# Side-chain edits to a minibinder against a bacterial DUF1579 protein

The site on this bacterial DUF1579 domain-containing protein posed a mixed chemical problem. Its strands carried aromatic and aliphatic side chains interspersed with arginines and glutamates, and one adjoining loop held a pair of aspartates. A binder had to cover the greasy surface while accommodating the charges around it.

Target sequence: MPPVCKRMPNKYKPPPSGPLEHVLPRPCTSGRMSGMANEHEALAVFLGDWSASGTAYGADRQGTEWRSVHSSRWHTGDFFVVQDERANGPFDTMSFLGWDPERETYFSWSIENHGFAREYLVRRDGQVWTFSGETERATITFSADGRTQTHHWEFRPDDAWVTLCDRVATRVD

Starting minibinder, 77 residues: MVKIDDEEARRRAVEAFLELAGGKASPEQITVTSVRRGEDFWALILKYIKDLDDPDKYRNYKIVLDADGNLLPGPPQ

Predicted structure:
């Protein structure tokens, strides 16, 4: 039986009623973001069709070419982003991103074609999005025009972070 | 079709992890707790205990090998 969770006071402020398109939080430079209306709307930067290339690193630190395409869309209701990715490897990954108003944080879940599932806590600081998992983390930085994502994936086999993959995704739509 | 057997897949996964750890881990700290055979891949979970005197503090690592037993490079998404 899991331990009983202390019931958190719900400090979440509901989104304003009305169209979501005119309420987006201003980026912050650090820390946990809370109290802004419609935090899920910031996820719109991920939407669209993307083509990526880069370098993935093996155990011996030799780089191999990474190539992928991914497509991200709103799930019904425009609260969650659903992403499908296909990469050489092969890797086929379905993921979704959301804002959890009870925890006051973004999150991501993924499943992929080798049978693994992963969860990430996600933080945003301006154009920079960080994904934190049990043994992996990523930094994804958007260009100012929203047409490029720079990905830096890392893995912690011991106490030090080791690069797994560096890639650049460019919007194709 | 996979081209290596279970025992080779286990060995290859541990070797890959030890190399990623840069010589800071030893084989006795690693237990293969899950092995799954796909049509052209192996998916393994390695339990890493950094301090053998404290075995309840561990991390699970997910390793994918291709049909030939080579580590598939690239992050999980």
């Amino acid at each position: 039986m899991p331990p009983v969770c202390k019931r958190m006071p719900n400090k979440y402020k509901p989104p304003p009623s009305g169209p979501l398109e005119h309420v987006l939080p201003r980026p912050c430079t650090s820390g946990r973001m809370s109290g802004m209306a419609n935090e899920h709307e910031a996820l719109a930067v991920f939407l669209g069709d993307w083509s990526a290339s880069g370098t993935a690193y093996g155990a011996d630190r030799q780089g191999t070419e990474w190539r992928s395409v991914h497509s991200s869309r709103w799930h019904t209701g425009d609260f969650f982003v659903v992403q499908d990715e296909r990469a050489n490897g092969p890797f086929d990954t379905m993921s979704f991103l959301g804002w959890d108003p009870e925890r006051e944080t973004y999150f991501s879940w993924s499943i992929e074609n080798h049978g693994f599932a992963r969860e990430y806590l996600v933080r945003r600081d301006g154009q920079v999005w960080t994904f934190s998992g049990e043994t992996e983390r990523a930094t994804i930085t958007f260009s100012a025009d929203g047409r490029t994502q720079t990905h830096h994936w890392e893995f912690r086999p011991d106490d030090a972070w080791v690069t797994l993959c560096d890639r650049v995704a460019t919007r194709v739509d | 079709m996979v081209k290596i057997d279970d025992e080779e897949a286990r060995r290859r996964a541990v070797e890959a992890f030890l190399e990623l750890a840069g010589g800071k881990a030893s084989p006795e700290q690693i237990t293969v707790t899950s092995v799954r055979r796909g049509e052209d891949f192996w998916a393994l979970i390695l339990k890493y205990i950094k301090d053998l005197d404290d075995p309840d503090k561990y991390r699970n690592y997910k390793i994918v090998l291709d049909a030939d037993g080579n580590l598939l490079p690239g992050p999980p998404q």

All structures and outcomes here were computed rather than measured, so every effect on binding is a prediction. Each design was made from the parent sequence, meaning the best one up to that point.

Design 1. With valine 64 changed to threonine, predicted binding was essentially maintained. On the binder's third strand, valine had rested against the target's His114 and Phe116. Threonine, similar in shape but more polar, kept only His114, and the binder's Leu72 lost the target's Phe91. These losses apparently cost little, but the edit was not kept.

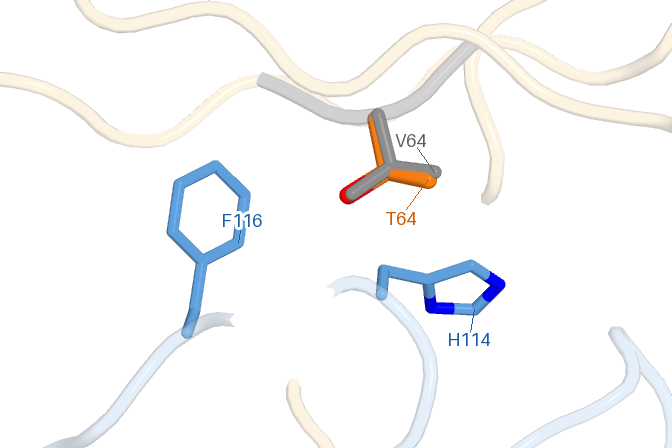
Valine 64 to threonine, with the old side chain in gray, the new one in orange, and the target's His114 and Phe116 in blue. Only one of the repeated predictions is pictured each time, with dashes for its possible hydrogen bonds; the text follows the consensus of the predictions, so the two can differ.

Design 2. After the edits lysine 62 to glutamine and proline 75 to serine, affinity was expected to stay about level. Glutamine remained against the target's Phe116 and hydrogen-bonded to its Arg118 and Ala117 backbone. Serine largely gave up proline's contacts with the target's Trp153, Leu164 and Cys165. A gain may have offset a loss, or both edits may have been neutral. Neither was retained.

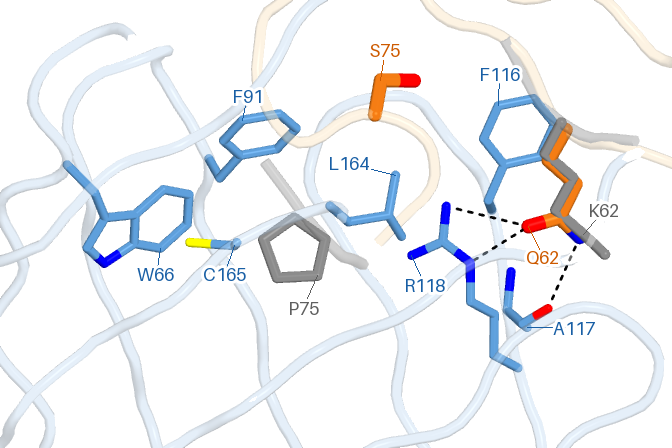
Lysine 62 to glutamine and proline 75 to serine, with target residues including Phe116, Ala117, Arg118 and Leu164.

Design 3. Carrying alanine 43 to isoleucine and valine 64 to threonine, the binder was predicted to bind far less readily and was set aside. It could not be placed reliably on the target, so there were no new contacts to read. Since threonine alone had been tolerated, suspicion fell on isoleucine, by itself or in combination. Alanine had sat against the target's Phe116, where a larger, branched side chain may not have fitted.

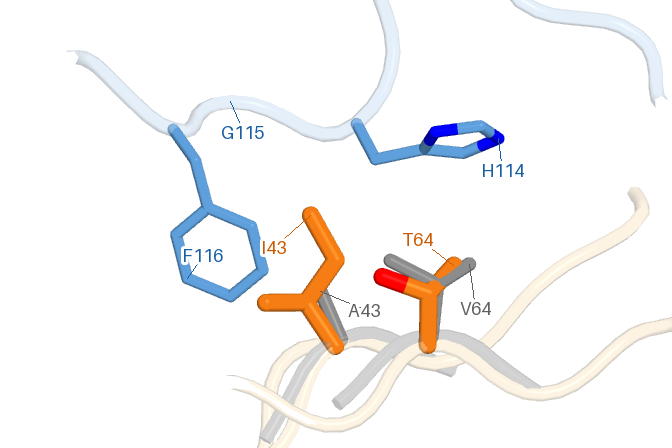
Alanine 43 to isoleucine and valine 64 to threonine, laid onto the parent's pose beside the target's His114, Gly115 and Phe116.

Design 4. In the lysine 24 to glutamine variant, the modelled hold on the target was about the same. Both side chains reached from a binder loop to the target's Asp158, which also gained packing from the binder's Tyr48. The positive charge seemed dispensable here, and the parent sequence stood.

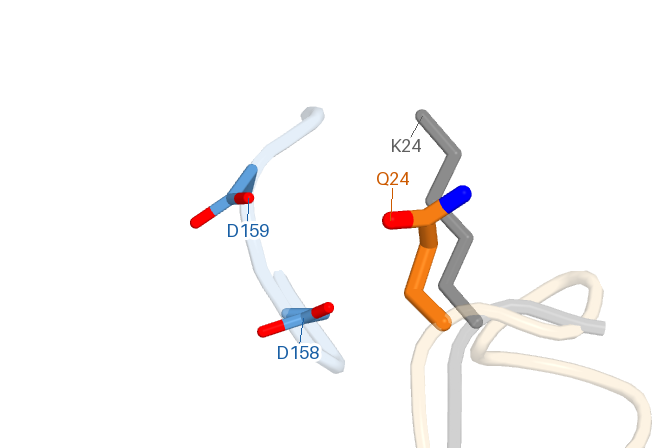
Lysine 24 to glutamine, near the target's Asp158 and Asp159.

Design 5. Introduced together, alanine 21 to methionine and glutamine 77 to lysine had no clear effect on predicted binding. Methionine settled against the target's Pro157, which alanine had only grazed, while the terminal lysine lacked glutamine's close fit to the target's Thr93 and Trp153. The binder's Phe17 also left Pro157, and its Tyr48 and Arg59 lost hydrogen bonds to the target's Asp158. The changes may have cancelled out, and neither edit was kept.

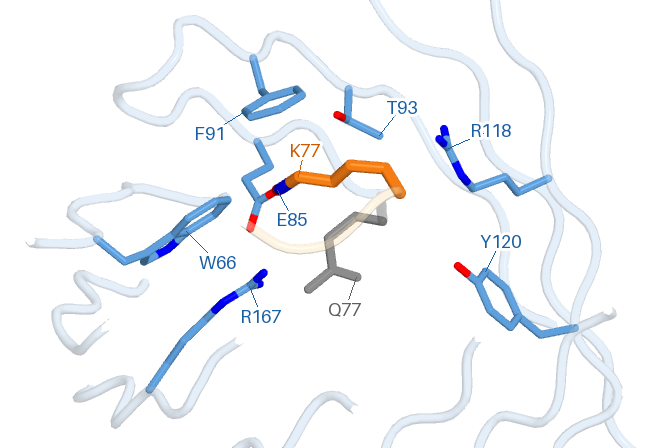
Glutamine 77 to lysine, with target residues including Glu85, Thr93, Tyr120 and Arg167.

Design 6. With glutamate 19 changed to asparagine, computed binding held roughly steady. The shorter side chain on the binder's first helix still met the target's Ala59 but no longer its Asp60, a contact that seemed to matter little. The parent sequence was unchanged.

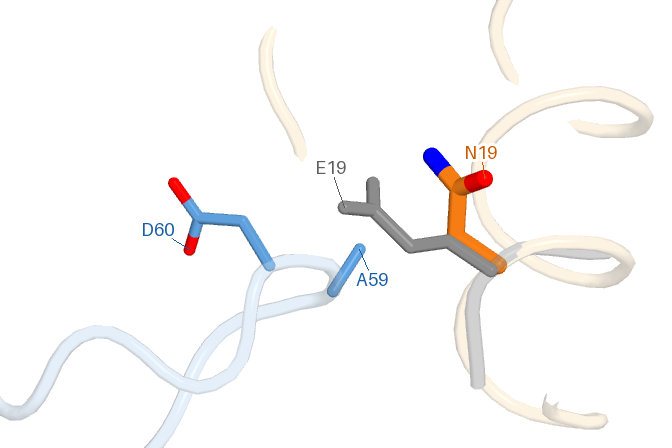
Glutamate 19 to asparagine, beside the target's Ala59 and Asp60.

Design 7. On changing proline 73 to aspartate, predicted affinity decreased, and the edit was dropped. Proline, in the binder's C-terminal tail, had lain against the target's Ala56. Aspartate instead hydrogen-bonded to the target's Thr64, while the binder's Pro76 picked up the target's Leu164. These gains probably failed to repay the lost packing and the cost of drawing a carboxylate partly out of water.

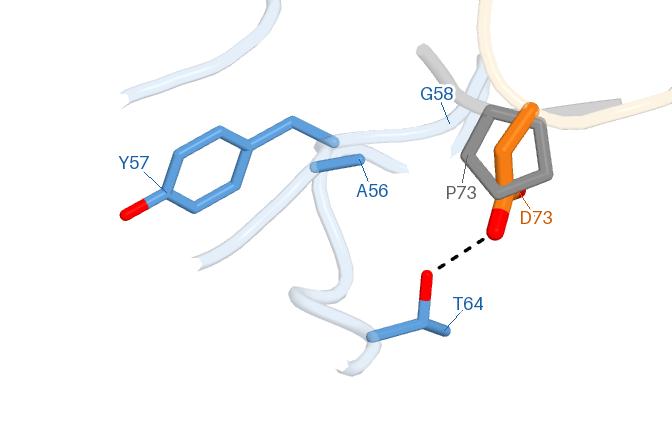
Proline 73 to aspartate, with the target's Ala56, Tyr57, Gly58 and Thr64.

Design 8. Given the edit proline 73 to threonine, the binder was expected to bind much as before. Threonine leaned on the target's Tyr57 and Gly58. The binder's Leu71 lost that glycine, and its Arg59 gained a salt bridge to the target's Asp159. Proline itself thus seemed unnecessary, provided its replacement was uncharged and still lay along this strand. The edit was not adopted.

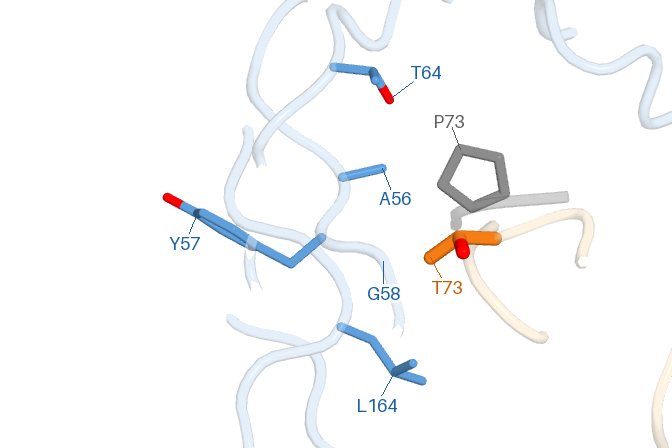
Proline 73 to threonine, with target residues including Ala56, Tyr57 and Gly58.

Design 9. In the glutamine 77 to arginine variant, the predicted hold was little changed. Arginine only skimmed the target's Thr93, Ser110, Tyr120 and Trp153, and the binder's Leu71 slipped off the target's Gly58. As with lysine, a looser fit at the terminus appeared tolerable, and the parent sequence stayed.

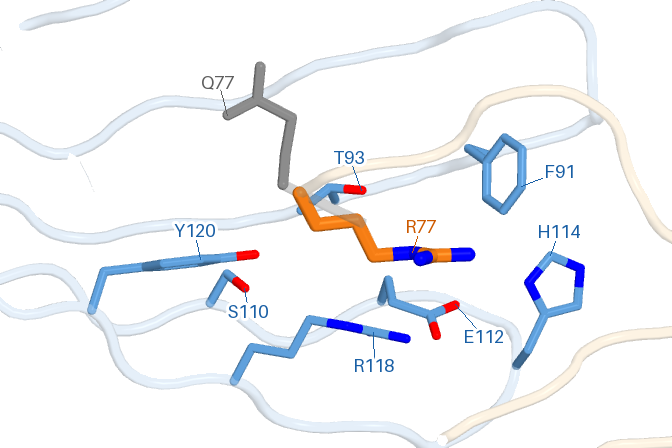
Glutamine 77 to arginine, with target residues including Thr93, Ser110 and Tyr120.

Design 10. When introduced into the third strand, asparagine 60 to lysine improved predicted binding and entered the parent sequence. Asparagine had brushed the target's Glu134 and Thr135, and lysine brushed only Thr135, so the contacts did not explain the gain. Longer-range attraction to Glu134 was one possibility.

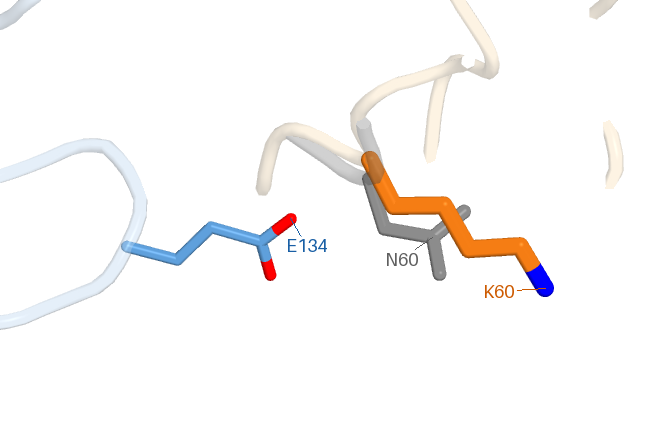
Asparagine 60 to lysine, near the target's Glu134.

Design 11. With lysine 60 to tyrosine and proline 76 to phenylalanine applied, modelled binding was reduced. Tyrosine stayed at the fringe of the target's Thr135. Phenylalanine exchanged proline's contact with the target's Arg118 for its Glu136, Trp153 and Leu164, and the binder's Arg59 lost the target's Arg156. Removing the favorable lysine, adding the bulky ring, or both could have been responsible. Both edits were discarded.

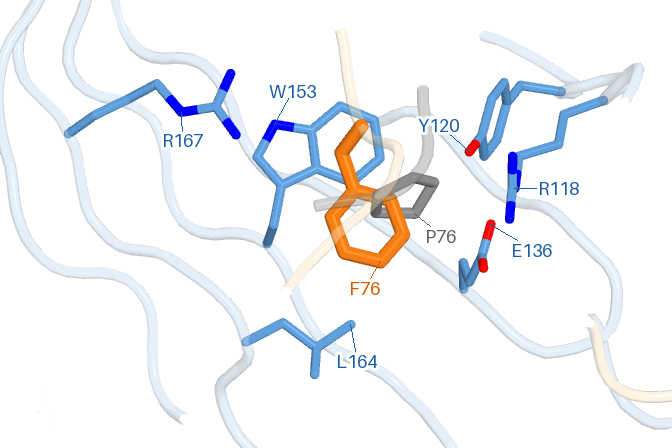
Proline 76 to phenylalanine, with target residues including Arg118, Glu136, Trp153 and Leu164.

Design 12. Following aspartate 54 to glutamate and proline 75 to tryptophan, computed affinity increased, and both edits were carried forward. In the parent, proline had met the target's Trp153. Tryptophan instead spread across the target's Phe91, Phe155 and Leu164 and hydrogen-bonded to its Glu136, while the binder's Gly74 backbone gained a hydrogen bond to the target's Arg167. An indole suits such a place, offering a broad nonpolar face and an NH for the carboxylate. Binder residue 54 made no lasting contact in either form, so tryptophan was the likelier cause, although it was never tested alone.

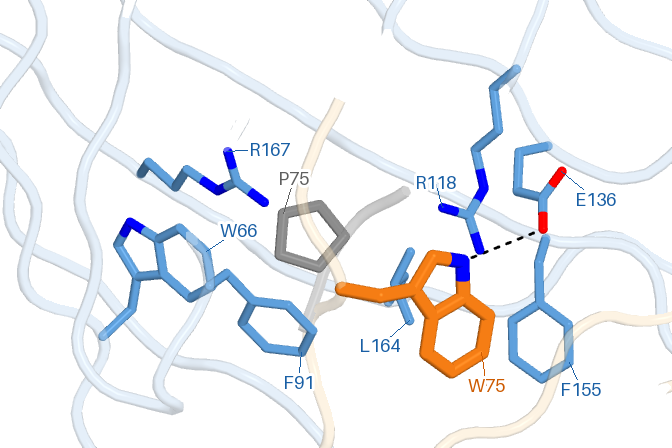
Proline 75 to tryptophan, with target residues including Phe91, Glu136, Phe155, Leu164 and Arg167.

Design 13. Bearing lysine 62 to glutamate, the binder was predicted to bind far less readily, and the edit was rejected. Glutamate kept the target's Phe116 and even formed a salt bridge with its Arg118, but it also came close to its Glu136. The binder's Lys24 and Lys50 lost packing against the target's Asp158 and Asp159, respectively. Since neutral glutamine had been tolerated in design 2, repulsion from Glu136 plausibly outweighed the new ion pair.

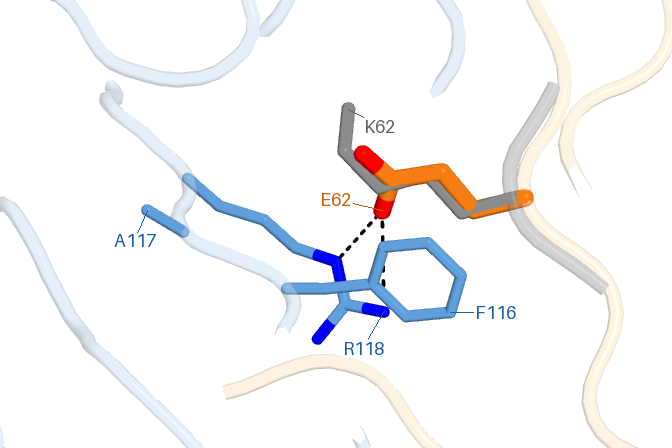
Lysine 62 to glutamate, with the target's Phe116, Ala117 and Arg118.

Design 14. In the arginine 59 to leucine variant, the computed hold was about the same. Leucine lay against the target's Glu134 and Thr135. It removed a positive charge near the target's Arg156 but sacrificed a hydrogen bond to the backbone of its Asp158. With contacts elsewhere also gained and lost, this looked like an even trade, and arginine was retained.

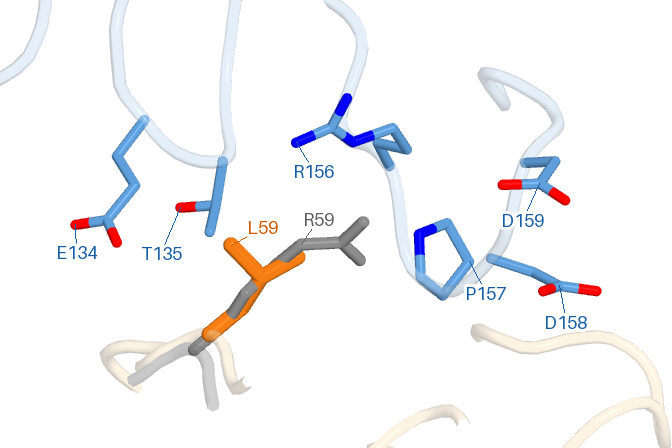
Arginine 59 to leucine, with target residues including Glu134, Thr135, Arg156 and Asp158.

Design 15. When introduced into the parent sequence, lysine 62 to glycine severely impaired predicted binding and was not kept. No trustworthy bound arrangement emerged. Glycine had no side chain to lay against the target's Phe116 and Arg118, and its flexibility may also have weakened the binder's third strand.

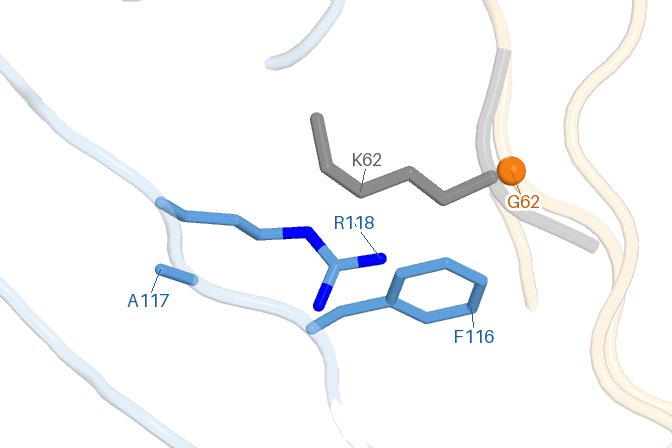
Lysine 62 to glycine, laid onto the parent's pose beside the target's Phe116, Ala117 and Arg118.

Design 16. With alanine 21 changed to isoleucine, predicted binding was enhanced, giving a new parent sequence. Alanine had scarcely reached the target's Pro157, whereas isoleucine covered both Pro157 and Phe155. The binder's Leu20 and Tyr48 gained contacts, although its Phe17 and Glu19 lost some and its Lys50 gave up a salt bridge to the target's Asp158. Better filling of a hydrophobic gap was the likely benefit. Methionine, tried in a different background, had engaged only the proline.

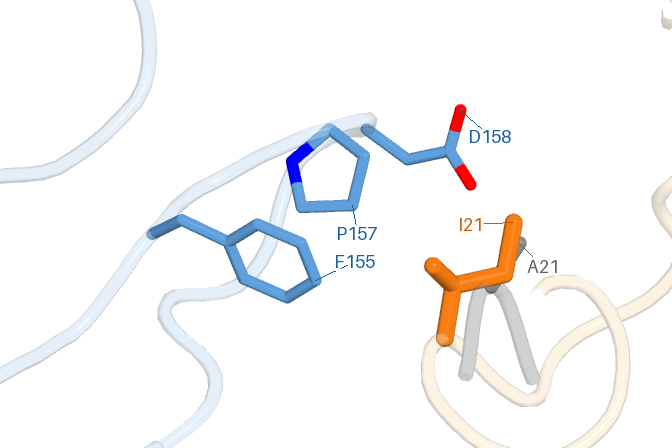
Alanine 21 to isoleucine, with the target's Phe155, Pro157 and Asp158.

Design 17. On changing leucine 71 to isoleucine, expected affinity fell sharply, and leucine stayed. Both isomers contacted the target's Gly58 and Ala59, so the local contacts did not explain the drop. Elsewhere, the binder's Tyr61 gained a hydrogen bond, but its Leu20, Tyr48 and Gln77 lost the target's Arg61, Pro157 and Phe91, respectively. Branching nearer the backbone may have shifted the tail and the way the binder sat.

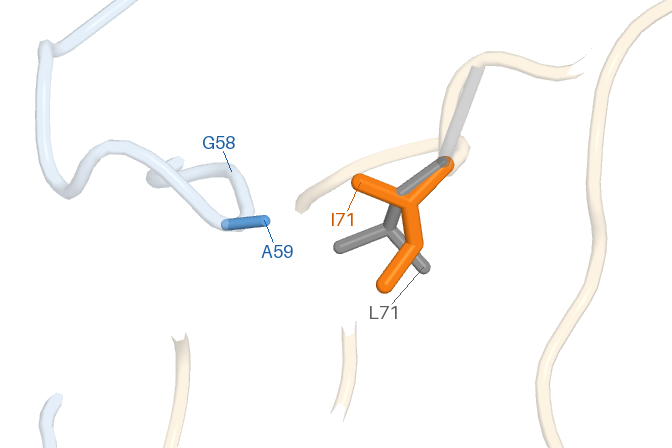
Leucine 71 to isoleucine, beside the target's Gly58 and Ala59.

Design 16 was the best overall, with a confidently modelled interface and predicted binding far better than at the start. It combined alanine 21 to isoleucine, aspartate 54 to glutamate, asparagine 60 to lysine and proline 75 to tryptophan.

Final sequence: MVKIDDEEARRRAVEAFLELIGGKASPEQITVTSVRRGEDFWALILKYIKDLDEPDKYRKYKIVLDADGNLLPGWPQ

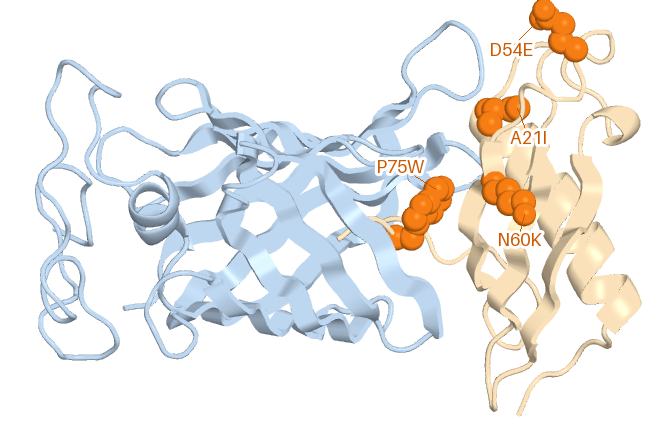
The final complex, with the target in pale blue, the binder in pale orange, and side chains that differ from the start as orange spheres.

Taken together, the predictions favored hydrophobic cover of the target's Phe155 and its neighbors, supplied by the binder's Phe17, Leu20, Ile21 and Tyr61. Tryptophan at binder position 75, tested only alongside Glu54, extended that cover across the target's Phe91 and Leu164 while offering a hydrogen bond to its Glu136. A second patch, around the target's Phe116, was met by the binder's Ala43, Ile45, Lys62 and Val64, and seemed to prefer a small residue at 43 and a long, positive or neutral one at 62. At the rim, lysine was favored at binder position 60, and the binder's Tyr48 and Lys50 gave polar partners to the target's Asp158 and Asp159.

Binder positions 19, 24, 59 and 77 tolerated the replacements tried, as did 64 when edited alone. The predictions argued against acidic side chains at binder positions 62 and 73, glycine at 62, isoleucine at 71, and probably added bulk at 43.